Researcher: The target is a DUF6933 domain-containing protein from Gammaproteobacteria: MIQLRCTKKVQDFIGIKKDNLCEISECETMLGNWMVNIFIQDRRKVICFMNERTLLSFVLTGVKKTKAKEALESFPIGLSQLLTFEAIDSGAIESLIQDSSKIEITATNSRKLLGNMNDLIYLYQSLITAEGGLGHCDMTSIIMKINRTPQRVLDWGNSITVTKALLQCAT

The starting nanobody, numbered sequentially: QVQLVETGGGLVQPGGSLRLSCTASGFTFSNKVMTWYRQAPGKQRELVAVIRPKGGRTNYTDSVRGRFTISRDNTKNMVYLQMNSLKPEDTAVYYCNVLLDLSWGQGTQVTVSS

A model of the two together, with the target as the first chain:
């Protein structure tokens, strides 16, 4: 089981009431919990997921208001795609996806992590625009670049390296 | 708008072959990582194969490696999945998509049964 720390924008997008938000709790899964935010690019909604421990991130496109909850339920698909593309062992991916089979939705609880998320979104938007927009860009290349960008909060390491090290310890 | 049309599914006996095709439109196909997924009844959609836009590098889930081949034709905006040595466990609806996009097509049914 994992928790998705959803911003107010995401809560409004999926139509979840405050009374239906789960209590914030710590997760014992290999990567822990994720923050979720939503942004507009080229008049389309894009959902961004960022790992709270490693800042590993990815985005999902093709998001529709009428299927808003389905977009969040697609987190395991998106994570599996990212990790497969990063050549992570398929057994490790299957374990992470099984741990993600139940998803709880919570509010956000860290202004620092929200700041990191919003910095990533700005970088996503800048790179997408530089490559000619959502319809033209190489989104997978953009995600890989962002996950290889040195981050001060990771002691100038990058999120994919920290993620791979974490997954090695858990096996 | 991402639009995807999958074709080439059907009924085939174990050990048989099928070639799936996917016609893509509404985006710059040559810049996108393309995928094949499958979904068996009562199961989650699972990744089968991936093909990168540049260099044509491919990857496969372990259960199909060596039996399935993903390919693309950037001039026709098409993705293919050649499926050989088919097994009953390959029975599913097959979908192509752009990596990390949620605009799924209708899919094409593949049934492997004696």
């Amino acid at each position: 089981m994992i928790q998705l720390r959803c911003t107010k924008k995401v809560q409004d997008f999926i139509g979840i009431k405050k009374d239906n938000l789960c209590e914030i709790s710590e997760c014992e899964t290999m990567l822990g919990n994720w923050m979720v935010n939503i942004f507009i690019q080229d008049r389309r909604k894009v959902i961004c997921f960022m790992n709270e421990r490693t800042l590993l991130s990815f985005v999902l496109t093709g998001v529709k208001k009428t299927k808003a909850k389905e977009a969040l339920e697609s987190f395991p698909i998106g994570l599996s795609q990212l990790l497969t593309f990063e050549a992570i062992d398929s057994g490790a991916i299957e374990s992470l996806i099984q741990d993600s089979s139940k998803i709880e939705i919570t509010a956000t609880n860290s202004r620092k992590l929200l700041g990191n998320m919003n910095d990533l979104i700005y970088l996503y938007q800048s790179l997408i625009t530089a490559e000619g927009g959502l319809g033209h860009c190489d989104m997978t290349s953009i995600i890989m670049k962002i996950n290889r960008t040195p981050q001060r909060v990771l002691d100038w390491g990058n999120s994919i390296t920290v993620t791979k090290a974490l997954l090695q310890c858990a096996t | 708008q991402v639009q995807l049309v999958e074709t080439g599914g059907g009924l085939v006996q174990p050990g048989g072959s099928l070639r799936l095709s996917c016609t893509a439109s509404g985006f710059t196909f040559s810049n996108k990582v393309m995928t094949w997924y499958r979904q068996a009844p009562g199961k989650q959609r699972e990744l089968v194969a991936v093909i990168r836009p540049k260099g044509g590098r491919t990857n496969y889930t372990d259960s199909v490696r060596g039996r399935f081949t993903i390919s693309r034709d950037n001039t026709k905006n098409m993705v293919y999945l050649q499926m050989n040595s088919l097994k009953p466990e390959d029975t599913a609806v097959y979908y192509c998509n752009v990596l990390l996009d949620l605009s799924w097509g209708q899919g094409t049914q593949v049934t492997v049964s004696s």

Modeller: Every structure and outcome here is predicted, and none is measured.

Researcher: Might the binder's K32Y variant be expected to bind more poorly?

Modeller: Yes, far poorer binding is expected. Lys32 in CDR1 hydrogen-bonds to the backbone of target Leu134 and Cys137. With tyrosine, no reliable complex emerges, perhaps because a rigid ring cannot replace a flexible amine reaching two carbonyls.

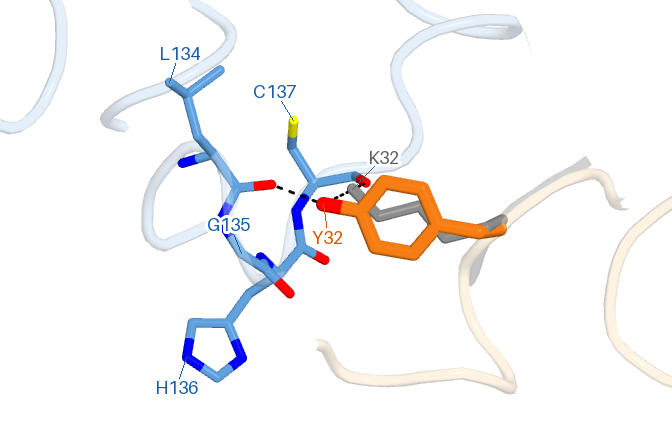
K32Y, with the old side chain gray, the new one orange, and target Leu134 through Cys137 blue. Only one of the repeated predictions is pictured each time, with dashes for its possible hydrogen bonds; some don't hold up in repeat predictions, and the text doesn't count them.

Researcher: Does P53A reduce predicted affinity?

Modeller: No, predicted affinity increases, and this becomes the best design so far. Neither residue at this CDR2 position touches the target consistently, so contacts don't explain the gain.

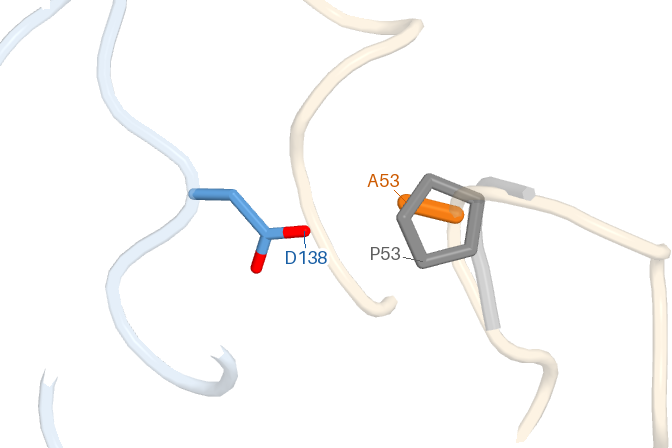
P53A with target Asp138.

Researcher: Does adding T28N+L102F give a stronger predicted binder?

Modeller: No, it should be much weaker. Thr28 in CDR1 hydrogen-bonds to target Gly135 and His136, while Leu102 in CDR3 rests against target Leu60, Ala71 and Ser74. The candidate has no dependable placement. Disturbed bonding or crowding by the ring could be responsible, but the mutations' effects can't be separated.

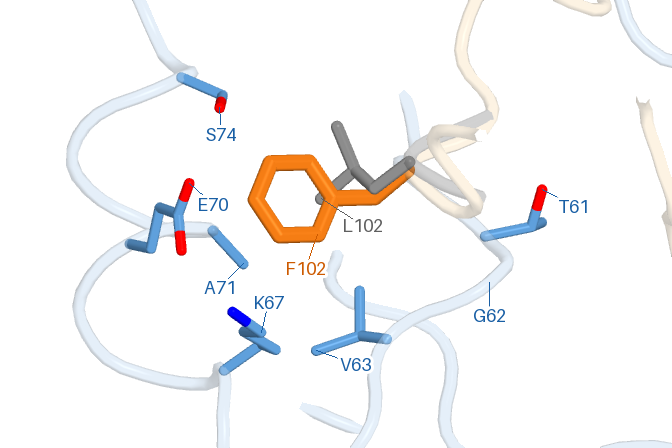
L102F with target Thr61, Val63, Ala71 and Ser74.

Researcher: Might L102S be expected to weaken binding?

Modeller: Yes, a large loss is expected, and the binding geometry becomes uncertain. Serine may be too short to replace leucine's side-chain contacts, which probably steady this position's backbone bond to target Thr61.

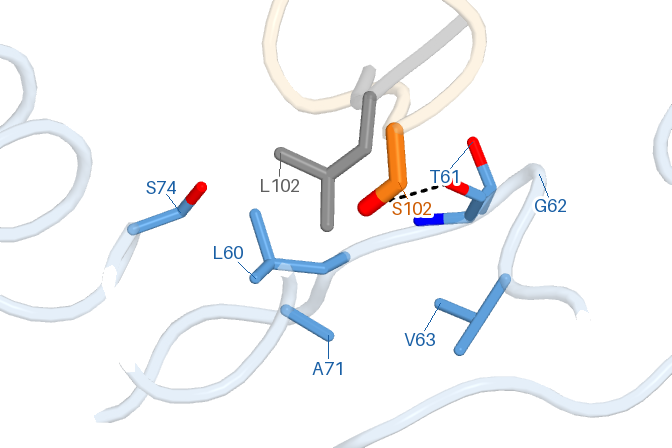
L102S with target Leu60, Thr61, Ala71 and Ser74.

Researcher: Does L100I+L102I reduce modelled affinity?

Modeller: Yes, modelled affinity falls sharply. Both CDR3 leucines touch target Leu60 and pair their backbones with target Thr61. The isoleucines yield no convincing complex. Branching next to the backbone might disturb that pairing, though either mutation could be responsible.

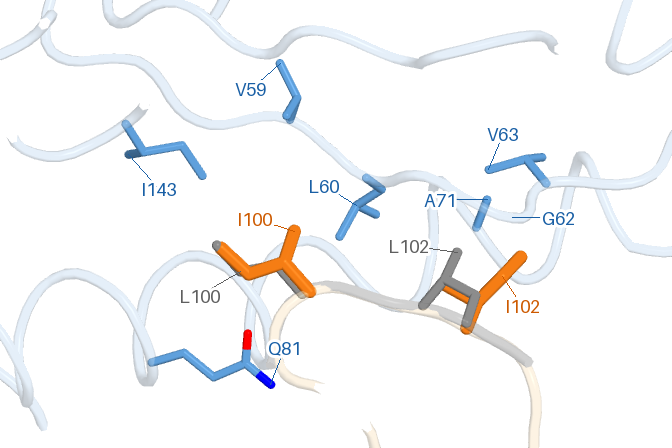
L100I+L102I with target Leu60, Ala71, Gln81 and Ile143.

Researcher: Is the V33S variant predicted to be stronger?

Modeller: Yes, stronger binding is predicted, so V33S joins P53A. In CDR1, Val33 leans on target Phe85, whereas serine hydrogen-bonds to target Thr140, suggesting that a small hydroxyl suits this partly polar spot. Elsewhere, binder Leu47 and Asp62 gain contacts with target Thr84 and Ser90, while binder Gln1 and Arg52 lose theirs with target Arg44 and Phe85.

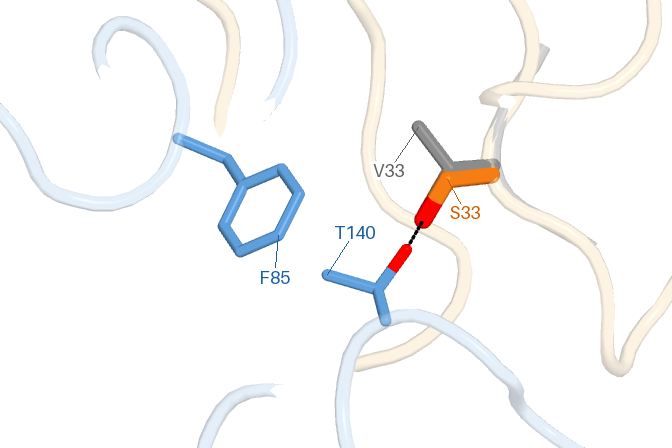
V33S with target Phe85 and Thr140.

Researcher: Does L102Q reduce computed affinity?

Modeller: No, computed affinity seems steady, and leucine stays. Glutamine keeps the backbone bond to target Thr61 and trades leucine's packing for contact with target Val63 and a hydrogen bond to Ser74. Its reach and polar tip may compensate, although contacts also shift elsewhere.

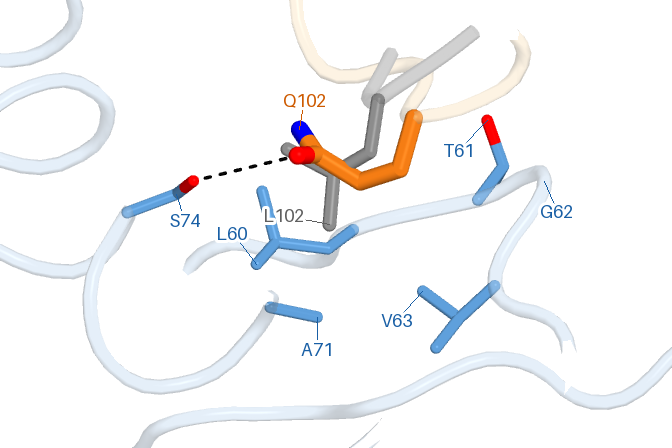
L102Q with target Leu60, Thr61, Val63 and Ser74.

Researcher: Might the R52T variant be expected to bind more poorly?

Modeller: Yes, poorer binding is expected. In the best design so far, Arg52 of CDR2 lies against target Thr140 and Met144. Threonine makes no lasting contact, probably because it cannot span the gap to that helix.

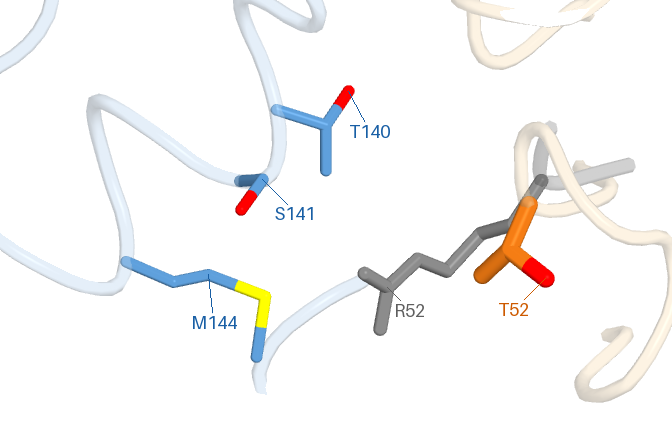
R52T with target Thr140, Ser141 and Met144.

Researcher: Is the L99A+L100F candidate a stronger predicted binder?

Modeller: Yes, it is predicted to be stronger, and both CDR3 mutations are kept. Leu99 touches target Gln81, Phe85 and Thr140, while alanine retains only Phe85. Binder Phe100 preserves leucine's contacts and adds target Phe58, Leu82, Phe85, Thr140 and Ile143. The ring seems to fill a largely hydrophobic pocket, possibly using room freed by alanine, but neither mutation can be credited alone. Binder Ser33 and Val50 also gain packing.

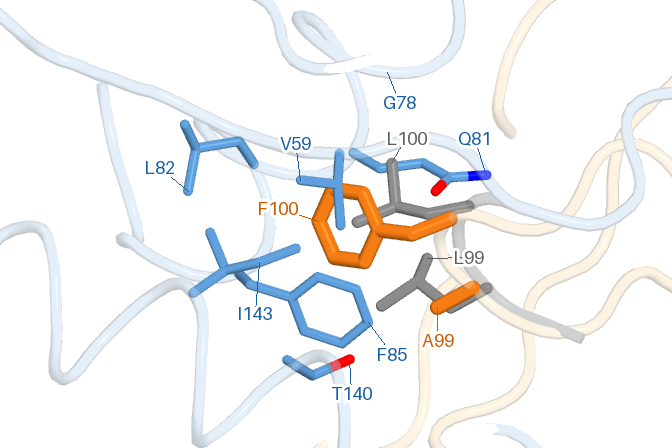
L99A+L100F with target Gln81, Leu82, Phe85, Thr140 and Ile143.

Researcher: Does S33T+D101K reduce predicted affinity?

Modeller: Yes, predicted affinity decreases. Threonine keeps serine's contacts with target Phe85 and Thr140. In CDR3, Asp101 hydrogen-bonds to target Thr61 and the Gly62 backbone, which lysine only grazes. Losing those bonds is a plausible cause, but binder Lys32, Val50 and Arg52 also lose some packing, and S33T may contribute.

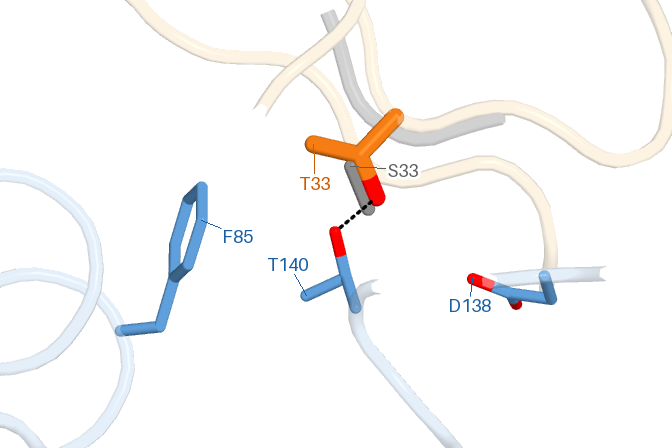
S33T with target Phe85, Asp138 and Thr140.

Researcher: Might D101E be expected to weaken binding?

Modeller: No; predicted binding is similar, so aspartate remains. Glutamate loses the bond to target Gly62 but still bonds to Thr61 and lies against it. A carboxylate of either length may suffice beside this loop.

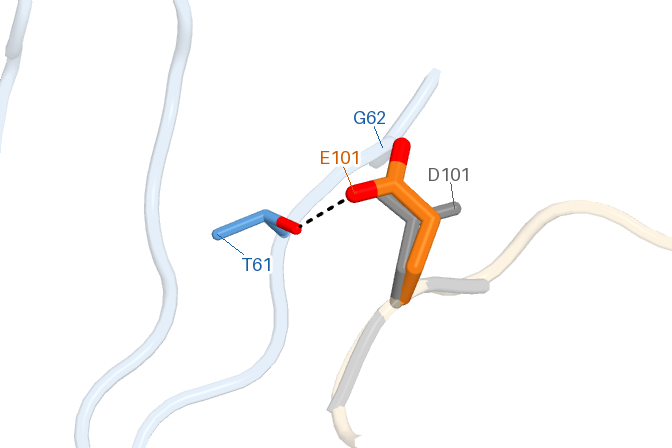
D101E with target Thr61 and Gly62.

Researcher: Is the L102N variant modelled as stronger?

Modeller: No, it is expected to bind about as well, and isn't adopted. Asparagine retains contact with target Leu60 and Thr61, loses Ala71, and hydrogen-bonds to Ser74. As with glutamine, that bond may offset lost packing, even though binder Phe100 and Asp101 shed some contacts.

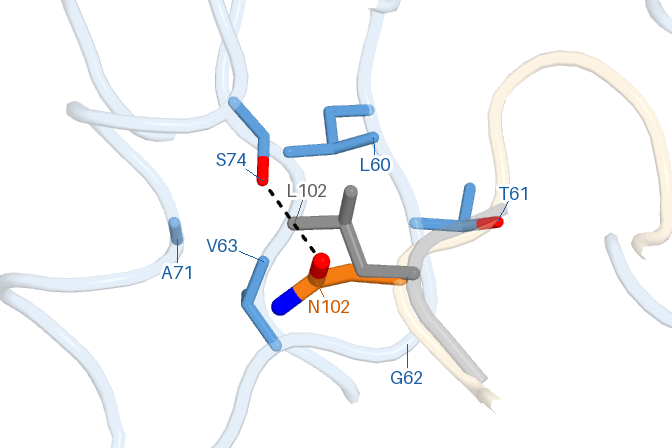
L102N with target Leu60, Thr61, Ala71 and Ser74.

Researcher: Might the V50L variant be expected to bind more poorly?

Modeller: No; similar binding is expected, and valine stays. Both side chains at this CDR2 position meet target Thr84 and Phe85, so the extra carbon apparently adds little.

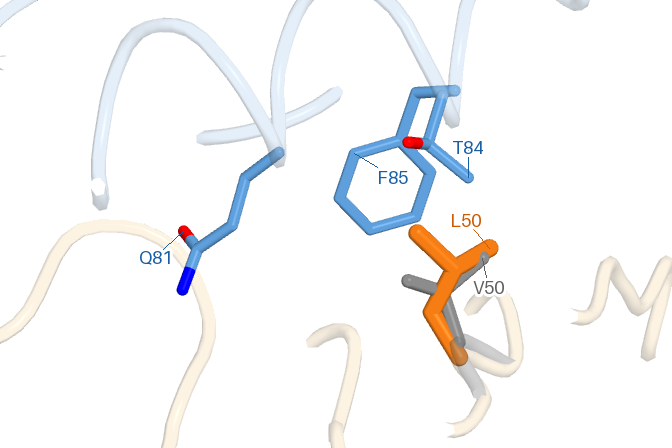
V50L with target Gln81, Thr84 and Phe85.

Researcher: Does F27L reduce computed affinity?

Modeller: No, computed affinity holds steady, and phenylalanine stays. Phe27 in CDR1 sits against target Gly135, which leucine hardly reaches, suggesting that this contact matters little.

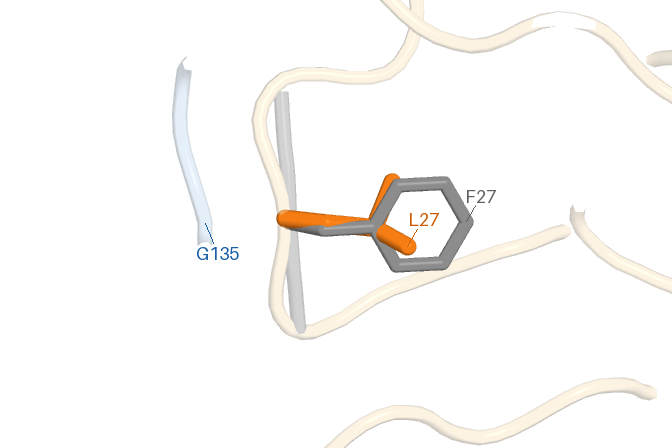
F27L with target Gly135.

Researcher: Is the F27L+T28R candidate predicted to be stronger?

Modeller: No, it is predicted to match the best design so far, and neither mutation is kept. Leucine again only brushes target Gly135. Arginine loses threonine's hydrogen bond to target His136 but still rests on it and keeps the backbone bond to Gly135, which may be the more important link. Binder Asn31, Lys32 and Tyr37 also lose contacts without evident cost.

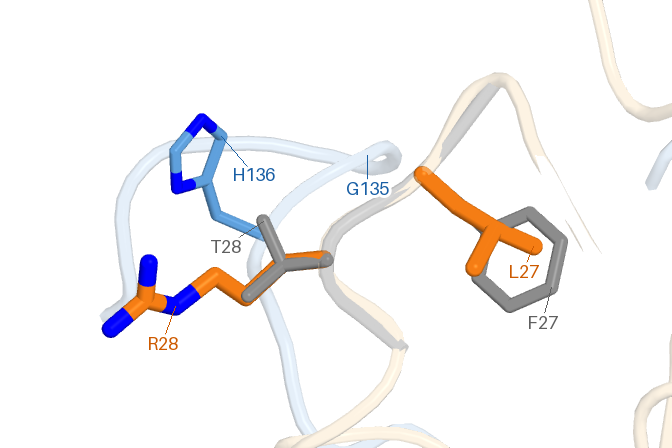
F27L+T28R with target Gly135 and His136.

Researcher: Which design is best overall?

Modeller: V33S+P53A+L99A+L100F, predicted to bind far better than the start: QVQLVETGGGLVQPGGSLRLSCTASGFTFSNKSMTWYRQAPGKQRELVAVIRAKGGRTNYTDSVRGRFTISRDNTKNMVYLQMNSLKPEDTAVYYCNVAFDLSWGQGTQVTVSS

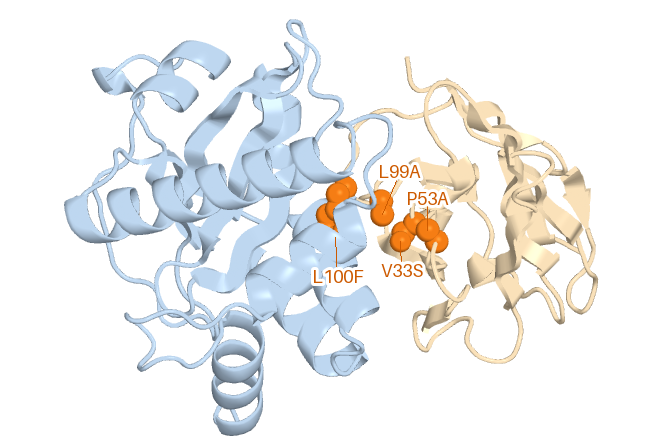
The final complex, with the target pale blue, the binder pale orange, and the mutated side chains as orange spheres.

Researcher: What does this target want from a binder?

Modeller: The predictions favor a CDR3 that pairs its backbone with target Thr61 and places Phe100, accompanied by a small Ala99, in the pocket around target Phe58, Leu82 and Ile143. Binder position 101 suits an acidic residue, and 102 takes leucine or an amide that reaches target Ser74.

Elsewhere on the binder, they favor Lys32 for bonding to the target's backbone, a small polar Ser33, a long Arg52, and alanine at 53. Positions 27, 28 and 50 tolerate some change.

They argue against tyrosine at 32, threonine at 52 and serine at 102, and against T28N+L102F, L100I+L102I and S33T+D101K as pairs.